# Fitting a minibinder to a Bacillus thiol peroxidase

This site on a Bacillus thiol peroxidase consists mostly of loops and strands, with greasy side chains lying among charged ones. A binder has to cover the former without stranding the latter away from water. All structures and binding effects here are computed predictions, not experimental findings.

Target sequence: MNSVMILGNTVELIGDKVTVGQQAPFFELVTKDLIKVNLNYYKNSIKLISVIPSINIDVCAKQTCYFNQHTSNLKNVNLITISTDLPFAQKSWCTLNNLDELVMLSDYRNLSFGQAYGVILKKIHVLTRSIFVIDSNDKVVYVEYVNELTKHPNYEAALQAVNSAR

Starting binder, a helical protein of 65 residues: NKEEEEKSKELAALFKKVMEKNPSEEAIKKAQEVQNEASKKSGKKLKFDDLTLEELIKIFKKLIQ

This is the structural model for those sequences.
Amino acid sequence: MNSVMILGNTVELIGDKVTVGQQAPFFELVTKDLIKVNLNYYKNSIKLISVIPSINIDVCAKQTCYFNQHTSNLKNVNLITISTDLPFAQKSWCTLNNLDELVMLSDYRNLSFGQAYGVILKKIHVLTRSIFVIDSNDKVVYVEYVNELTKHPNYEAALQAVNSAR
Amino acid sequence: NKEEEEKSKELAALFKKVMEKNPSEEAIKKAQEVQNEASKKSGKKLKFDDLTLEELIKIFKKLIQ
């Protein structure tokens, strides 16, 4: 059983835990413009998947901006930010922050990404803070389930994995 | 069912608001009182996973006050 701490409470995570070395689980998500995209759309690229509980939470916004700043000039790297926020809410946030080119995908419909990557907060049905790096052959090369939801992920380790991935 | 889905959606929205607001010490104490009352009724200290959606909604509403 996998779990996370939230303000002193242990909360169970629902779904299939992902480990380094496995093939990346398939996902299908919705863009800010209500277009379906899946894992195959990003094939042959390095994928930095940044999972957040909600874009309107300060730590989540900072996580999103930090990864965007540190990957936007990298060739063949796709930053993919995922939450259960409605696509409209994601679009509004991106427009207000002048980040319309940011890839932000929504798992709002049925939590299929959440189930496939084991990031669903039980009963709450929001995604826990987590980071995945998937190489150009769709192999998982970095996994972080952040132990305390309110804390930042390990940015250095995640970016090192991105820079080392092939 | 619809009623459980609506409570689940309400809980998700409240959770996001709690995390946005960074609850005060007073709000945390009031939320703890709700959890303690539920624990008294059950006869044991209830963990997060033991609480009903209604109880969690009540607790989270206290956290955002």

Each step changes the binder and is compared with the parent sequence, the best design so far.

## Step 1: Val18 to Ala, Met19 to Phe

In the binder's first helix, Val18 has no lasting target contact, while Met19 rests on target Ile57. Following these changes, the binder is predicted to bind more strongly, and both are kept.

Phe19 reaches target Ile6, Leu7, Ile57 and Thr150. Its broad ring probably covers this greasy patch better than methionine, though Ala18, still out of contact, may contribute.

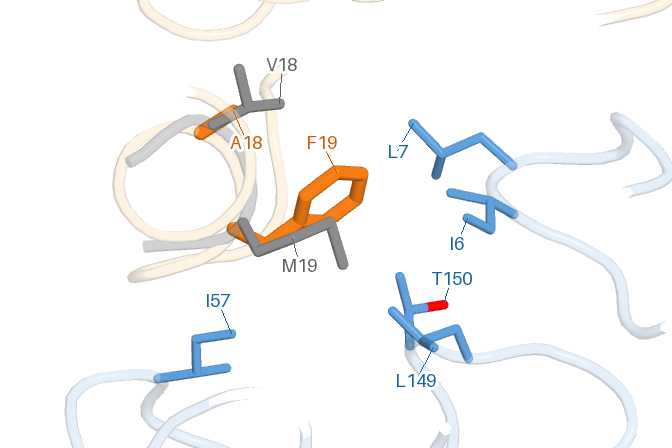
Met19 to Phe and Val18 to Ala near target Ile6, Leu7, Ile57 and Thr150, with old side chains gray, new ones orange and target residues blue. Throughout, dashed lines are the polar contacts of just the one model drawn; the description keeps to bonds found in a majority of the models.

## Step 2: Phe48 to Tyr, Phe60 to Leu

Loop residue Phe48 touches target Asn9 and Val11, and Phe60, in the third helix, touches target Ile124. Introducing tyrosine and leucine lowers predicted affinity, so the parent sequence stays.

Tyr48 packs against target Val11 and Ile124 and hydrogen-bonds to the backbone of Lys122 and Lys123, but Leu60 loses contact. The new bonds may not repay the lost packing.

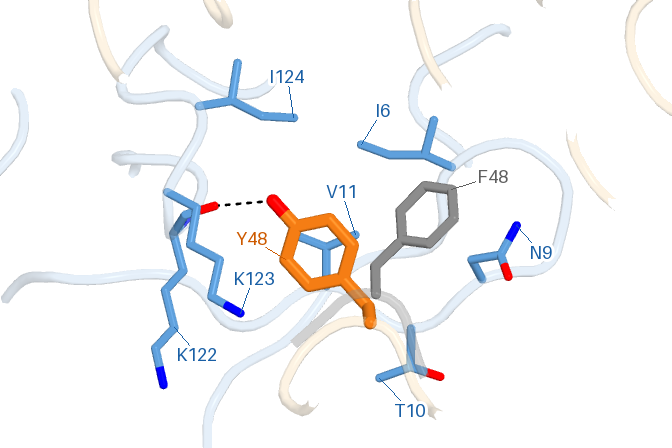
Phe48 to Tyr near target Asn9, Val11, Lys122, Lys123 and Ile124.

## Step 3: Phe15 to Met, Gln35 to Leu

Phe15, in the first helix, lies against target Pro53, Ile124, Val126 and Leu149. Gln35, in the second, hydrogen-bonds to target Asn9. With both changed, what follows is a large predicted impairment, and neither is kept.

Met15 retains similar neighbors but may fill the space less well than a ring, while Leu35 cannot form the hydrogen bond.

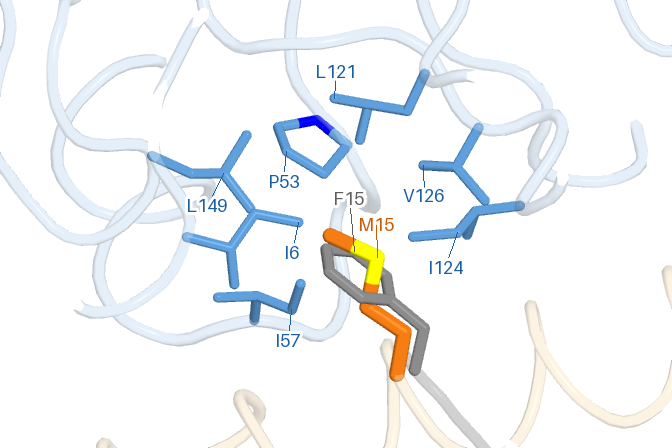
Phe15 to Met among target Pro53, Leu121, Ile124, Val126 and Leu149.

## Step 4: Leu11 to Gln, Glu20 to Gln

In the first helix, Leu11 contacts target Lys123 and Ile124, and Glu20 shares a backbone hydrogen bond with target Asp58. If both become glutamine, binding is expected to drop sharply, so the pair is dropped.

The variant has no reliable placement on the target. A polar amide may poorly replace leucine's greasy contact.

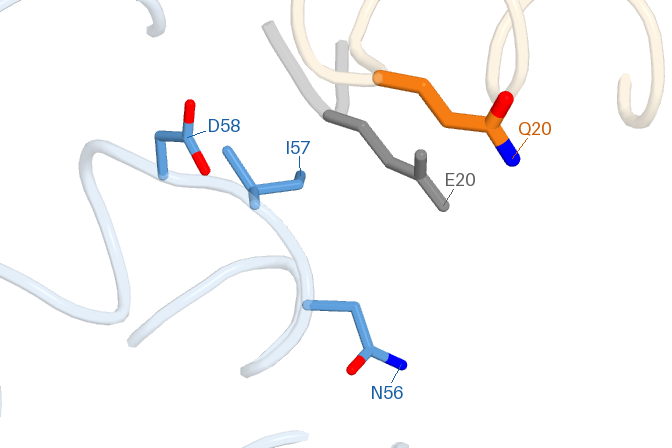
Glu20 to Gln, overlaid on the parent's pose, near target Asn56, Ile57 and Asp58.

## Step 5: Glu20 to Tyr, Lys21 to Gly

Glu20 bonds through its backbone to target Asp58, with which loop residue Lys21 forms a salt bridge. In this binder, the two changes reduce modelled binding and are discarded.

Tyr20 keeps the backbone bond and touches target Asn56, but glycine gives up the salt bridge, a plausible cost.

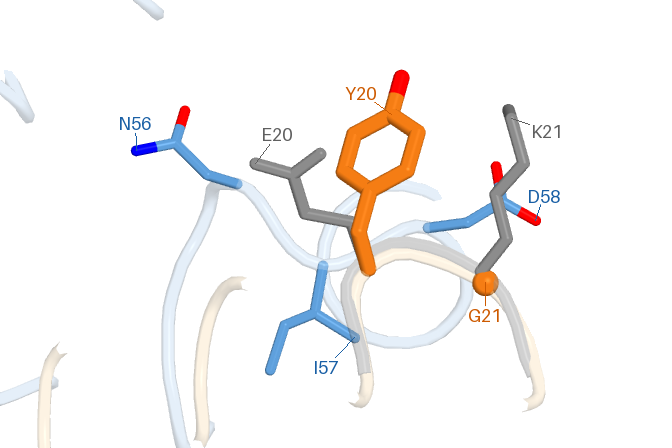
Glu20 to Tyr and Lys21 to Gly beside target Asn56, Ile57 and Asp58.

## Step 6: Lys16 to His, Phe60 to Gln

Lys16, in the first helix, lies along target Ser54 and Val126 and pairs with Asp85. Phe60 touches target Ile124. Following these changes, predicted binding is much weaker, and the parent sequence stands.

No dependable pose emerges. Histidine, shorter and mostly neutral, probably cannot sustain the salt bridge, and glutamine removes a hydrophobic ring.

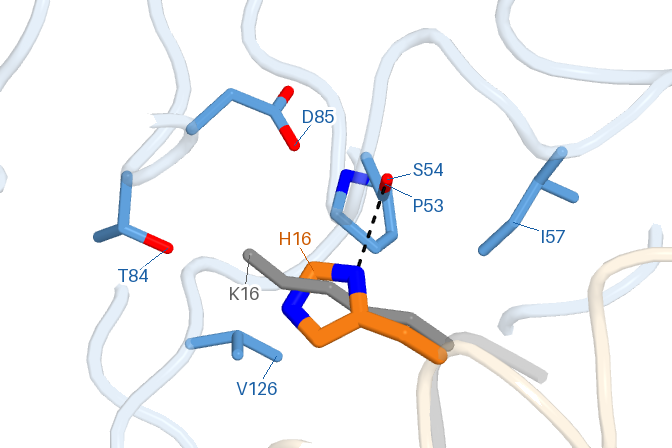
Lys16 to His near target Ser54, Thr84, Asp85 and Val126.

## Step 7: Ile28 to Lys, Lys47 to Glu

Ile28, in the second helix, rests on target Leu7, while loop residue Lys47 makes no stable contact. Introducing these changes raises predicted affinity, and both enter the parent sequence.

Lys28 only grazes target Leu7, but Glu47 hydrogen-bonds to the backbone of target Thr10, and binder Phe48 gains a backbone bond to target Asn9. Better anchoring of the loop may outweigh the lost packing.

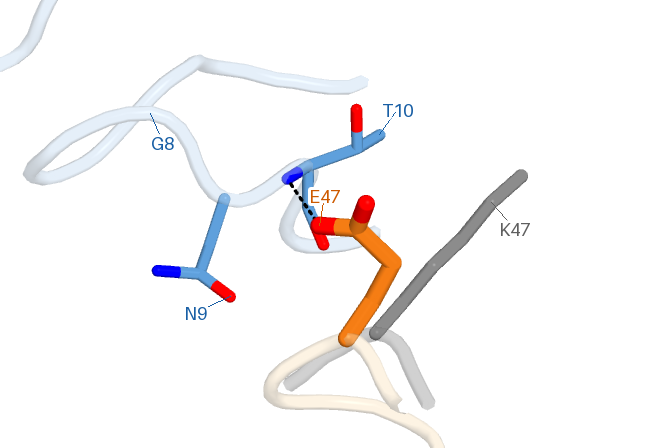
Lys47 to Glu beside target Gly8, Asn9 and Thr10.

## Step 8: Asn22 to Gly, Ser42 to Ala

Neither Asn22, in a loop, nor Ser42, in the second helix, holds a target contact. With both changed, the predicted result is enhanced binding, and both carry forward.

The contacts do not explain this: neither new residue engages the target, and binder Phe60 leaves target Ile124. Glycine often suits turns and alanine helices, so the binder's own fold may benefit.

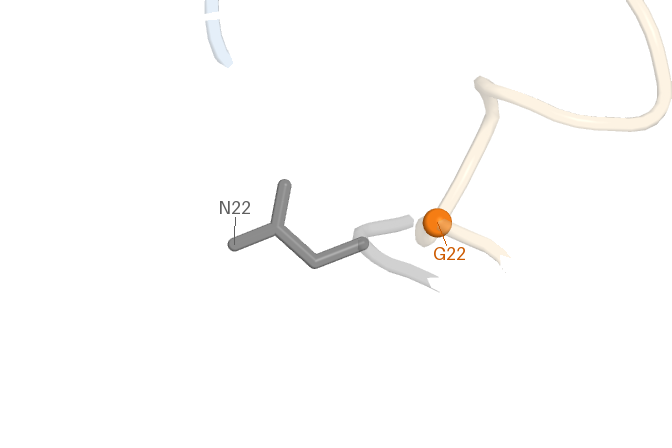
Asn22 to Gly, with no target residue near enough to draw.

## Step 9: Phe19 to Thr, Phe48 to Glu

Phe19 covers target Ile6, Leu7, Ile57 and Thr150, while Phe48 meets target Ile6, Asn9 and Val11. If these changes are applied, computed binding falls steeply, so neither survives.

The binder's position becomes uncertain, probably because small or charged side chains cannot replace the rings on these largely nonpolar surfaces.

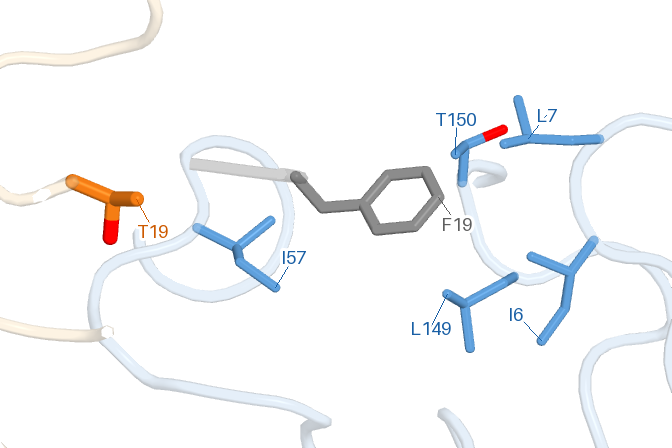
Phe19 to Thr, overlaid on the parent's pose, near target Ile6, Leu7, Ile57 and Thr150.

## Step 10: Ser8 to Leu, Lys16 to Asn

Ser8, in the first helix, hydrogen-bonds to target His125. Lys16 now bonds to target Thr84 as well as Asp85. In this binder, the changes weaken predicted binding and are set aside.

Leu8 packs against target Lys123 and His125, while Asn16 only brushes the surface. The added packing apparently fails to offset the lost polar bonds.

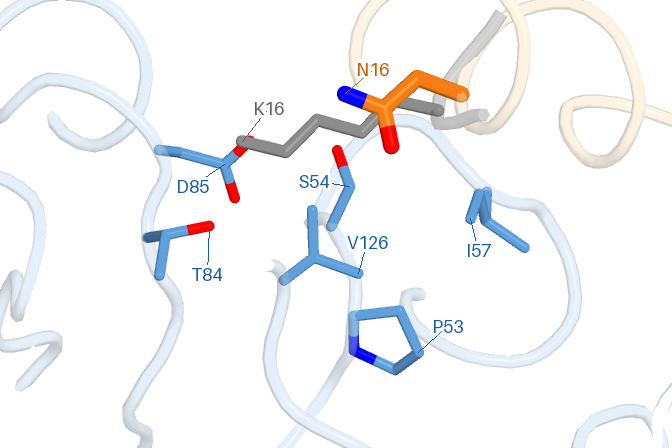
Lys16 to Asn near target Ser54, Thr84, Asp85 and Val126.

## Step 11: Lys16 to Gln, Lys28 to Asp

Lys16 reaches target Thr84 and Asp85, whereas Lys28 skims target Leu7. Following these changes, the binder is expected to bind far more weakly, and both lysines stay.

Gln16 touches target Ser54 and Asn56 without the salt bridge, and Asp28 remains marginal. Losing the charge pair is a likely cause, although aspartate may also destabilize its helix.

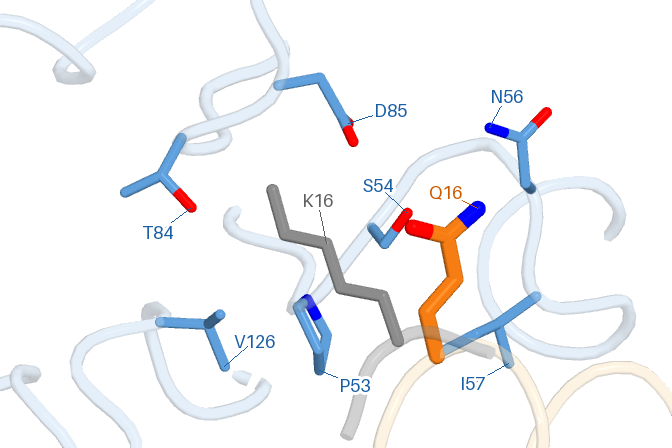
Lys16 to Gln near target Ser54, Asn56, Thr84 and Asp85.

## Step 12: Phe19 to Met, Glu20 to Trp

Phe19 spans its hydrophobic patch, and Glu20 touches target Asn56 while bonding to the Asp58 backbone. Introducing methionine and tryptophan decreases modelled affinity, leaving the parent sequence in place.

Met19 holds target Leu7 and Ile57 but misses Ile6 and Thr150. Trp20 keeps only the backbone bond. Reduced coverage is the likely cost, consistent with step 1.

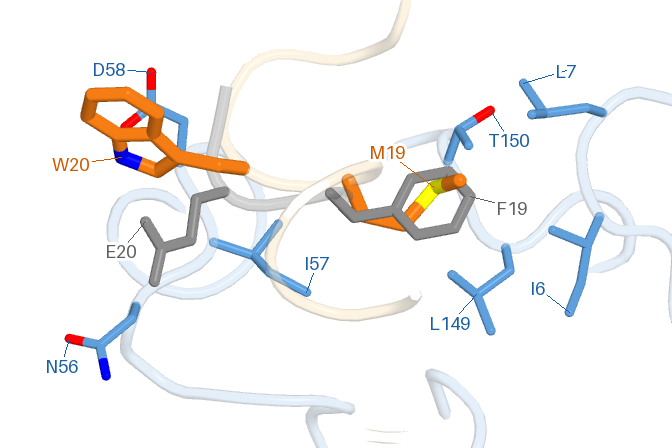
Phe19 to Met and Glu20 to Trp near target Ile6, Leu7, Asn56, Ile57 and Asp58.

## Step 13: Phe19 to Asp, Asp50 to Tyr

Phe19 sits against target Ile6, Leu7, Ile57 and Thr150, while loop residue Asp50 hardly meets target Lys123. With both changed, severe impairment is predicted, and the variant is discarded.

It cannot be placed with confidence. Burying a carboxylate among greasy side chains would be costly, though Tyr50 may share responsibility.

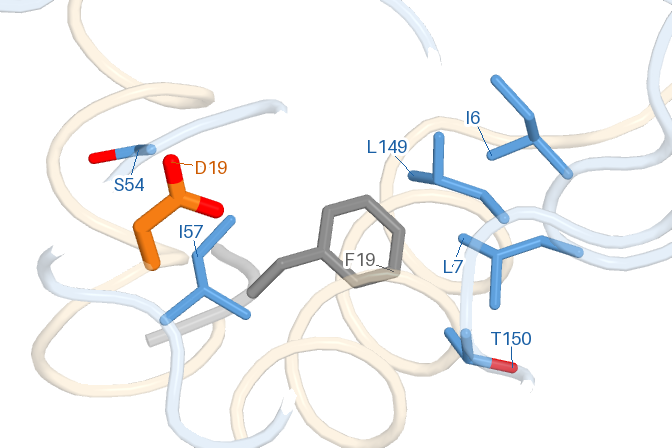
Phe19 to Asp, overlaid on the parent's pose, near target Ile6, Leu7, Ile57 and Thr150.

## Step 14: Leu11 to Ala, Leu56 to Phe

Leu11 contacts target Ile124, and Leu56, in the third helix, contacts target Lys123. If both changes are applied, predicted binding goes down substantially, so the leucines remain.

Ala11 scarcely reaches target Ile124, which Phe56 now touches, and binder Ser8 and Lys16 lose hydrogen bonds. The redistributed bulk may unsettle the first helix.

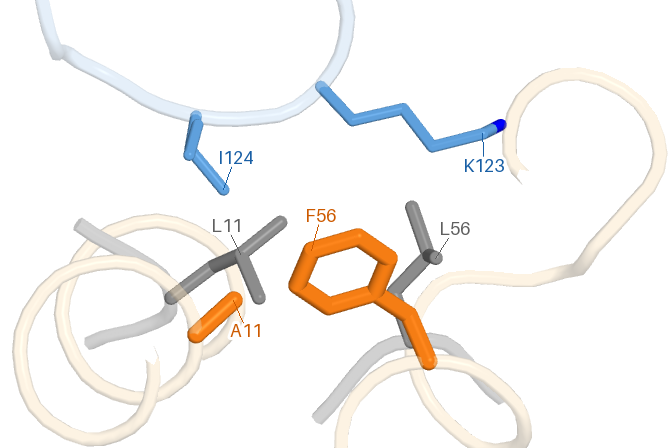
Leu11 to Ala and Leu56 to Phe beside target Lys123 and Ile124.

## Step 15: Phe15 to Ile, Pro23 to Ala

Phe15 nestles among target Ile6, Leu121, Ile124, Val126 and Leu149, while loop residue Pro23 grazes target Leu7. In this binder, the changes greatly reduce expected binding and are not retained.

No trustworthy pose results. As with methionine, greasiness without the ring's shape may be insufficient, though losing proline could also loosen the loop.

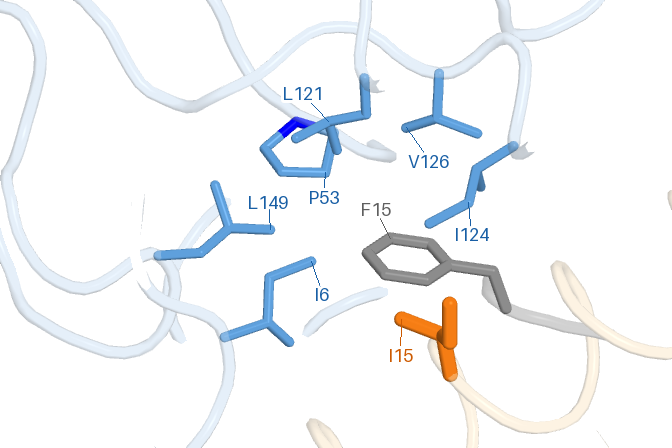
Phe15 to Ile among target Ile6, Leu121, Ile124, Val126 and Leu149.

## Step 16: Phe19 to Gln, Glu20 to Tyr

Phe19 covers the patch around target Leu7 and Ile57, and Glu20 contacts target Asn56 and Asp58. Following these changes, modelled binding is far weaker, so neither is adopted.

Gln19 touches only target Ile57, and Tyr20 keeps target Asn56 but loses the backbone bond. Both losses probably contribute.

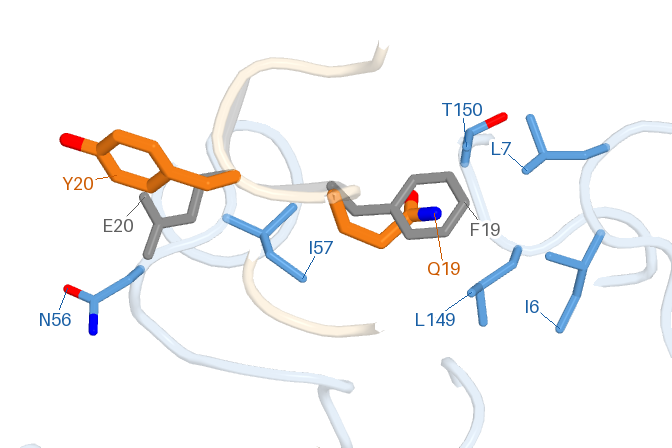
Phe19 to Gln and Glu20 to Tyr near target Ile6, Leu7, Asn56 and Ile57.

## The resulting binder

The best design comes from step 8 and carries Ala18, Phe19, Gly22, Lys28, Ala42 and Glu47. It is predicted to bind far better than the starting binder, with a confidently modelled interface.

Final sequence: NKEEEEKSKELAALFKKAFEKGPSEEAKKKAQEVQNEASKKAGKKLEFDDLTLEELIKIFKKLIQ

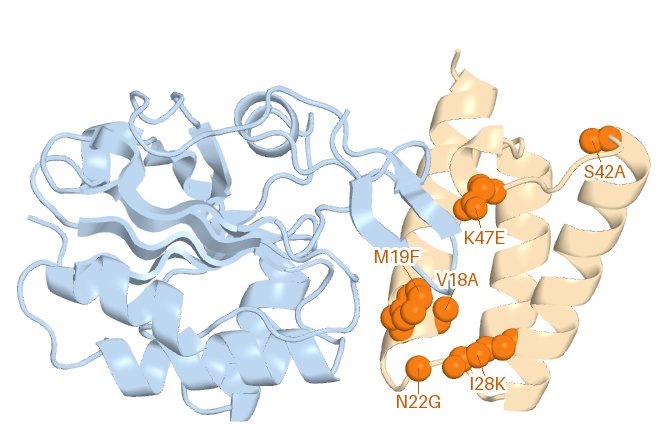
The final complex, with the target pale blue, the binder pale orange and side chains that differ from the start as orange spheres.

## What this target wants

Because changes came in pairs, individual contributions remain inferences. The predictions favor a first helix that presents Phe15 to the hydrophobic cluster around target Val126, Phe19 to the patch at target Leu7 and Ile57, and Leu11 to target Ile124. They also favor a long, positive side chain at binder position 16 to reach target Asp85, and a hydrogen-bonding Ser8 facing target His125.

In the binder's loop, the favored arrangement has Glu47 bonding to the target backbone and Phe48 packing against target Val11.

The predictions argue against smaller or polar replacements at binder positions 11, 15 and 19, and against shorter, neutral ones at 16. Variants with extra aromatic bulk at 20 or 56 bring no predicted gain.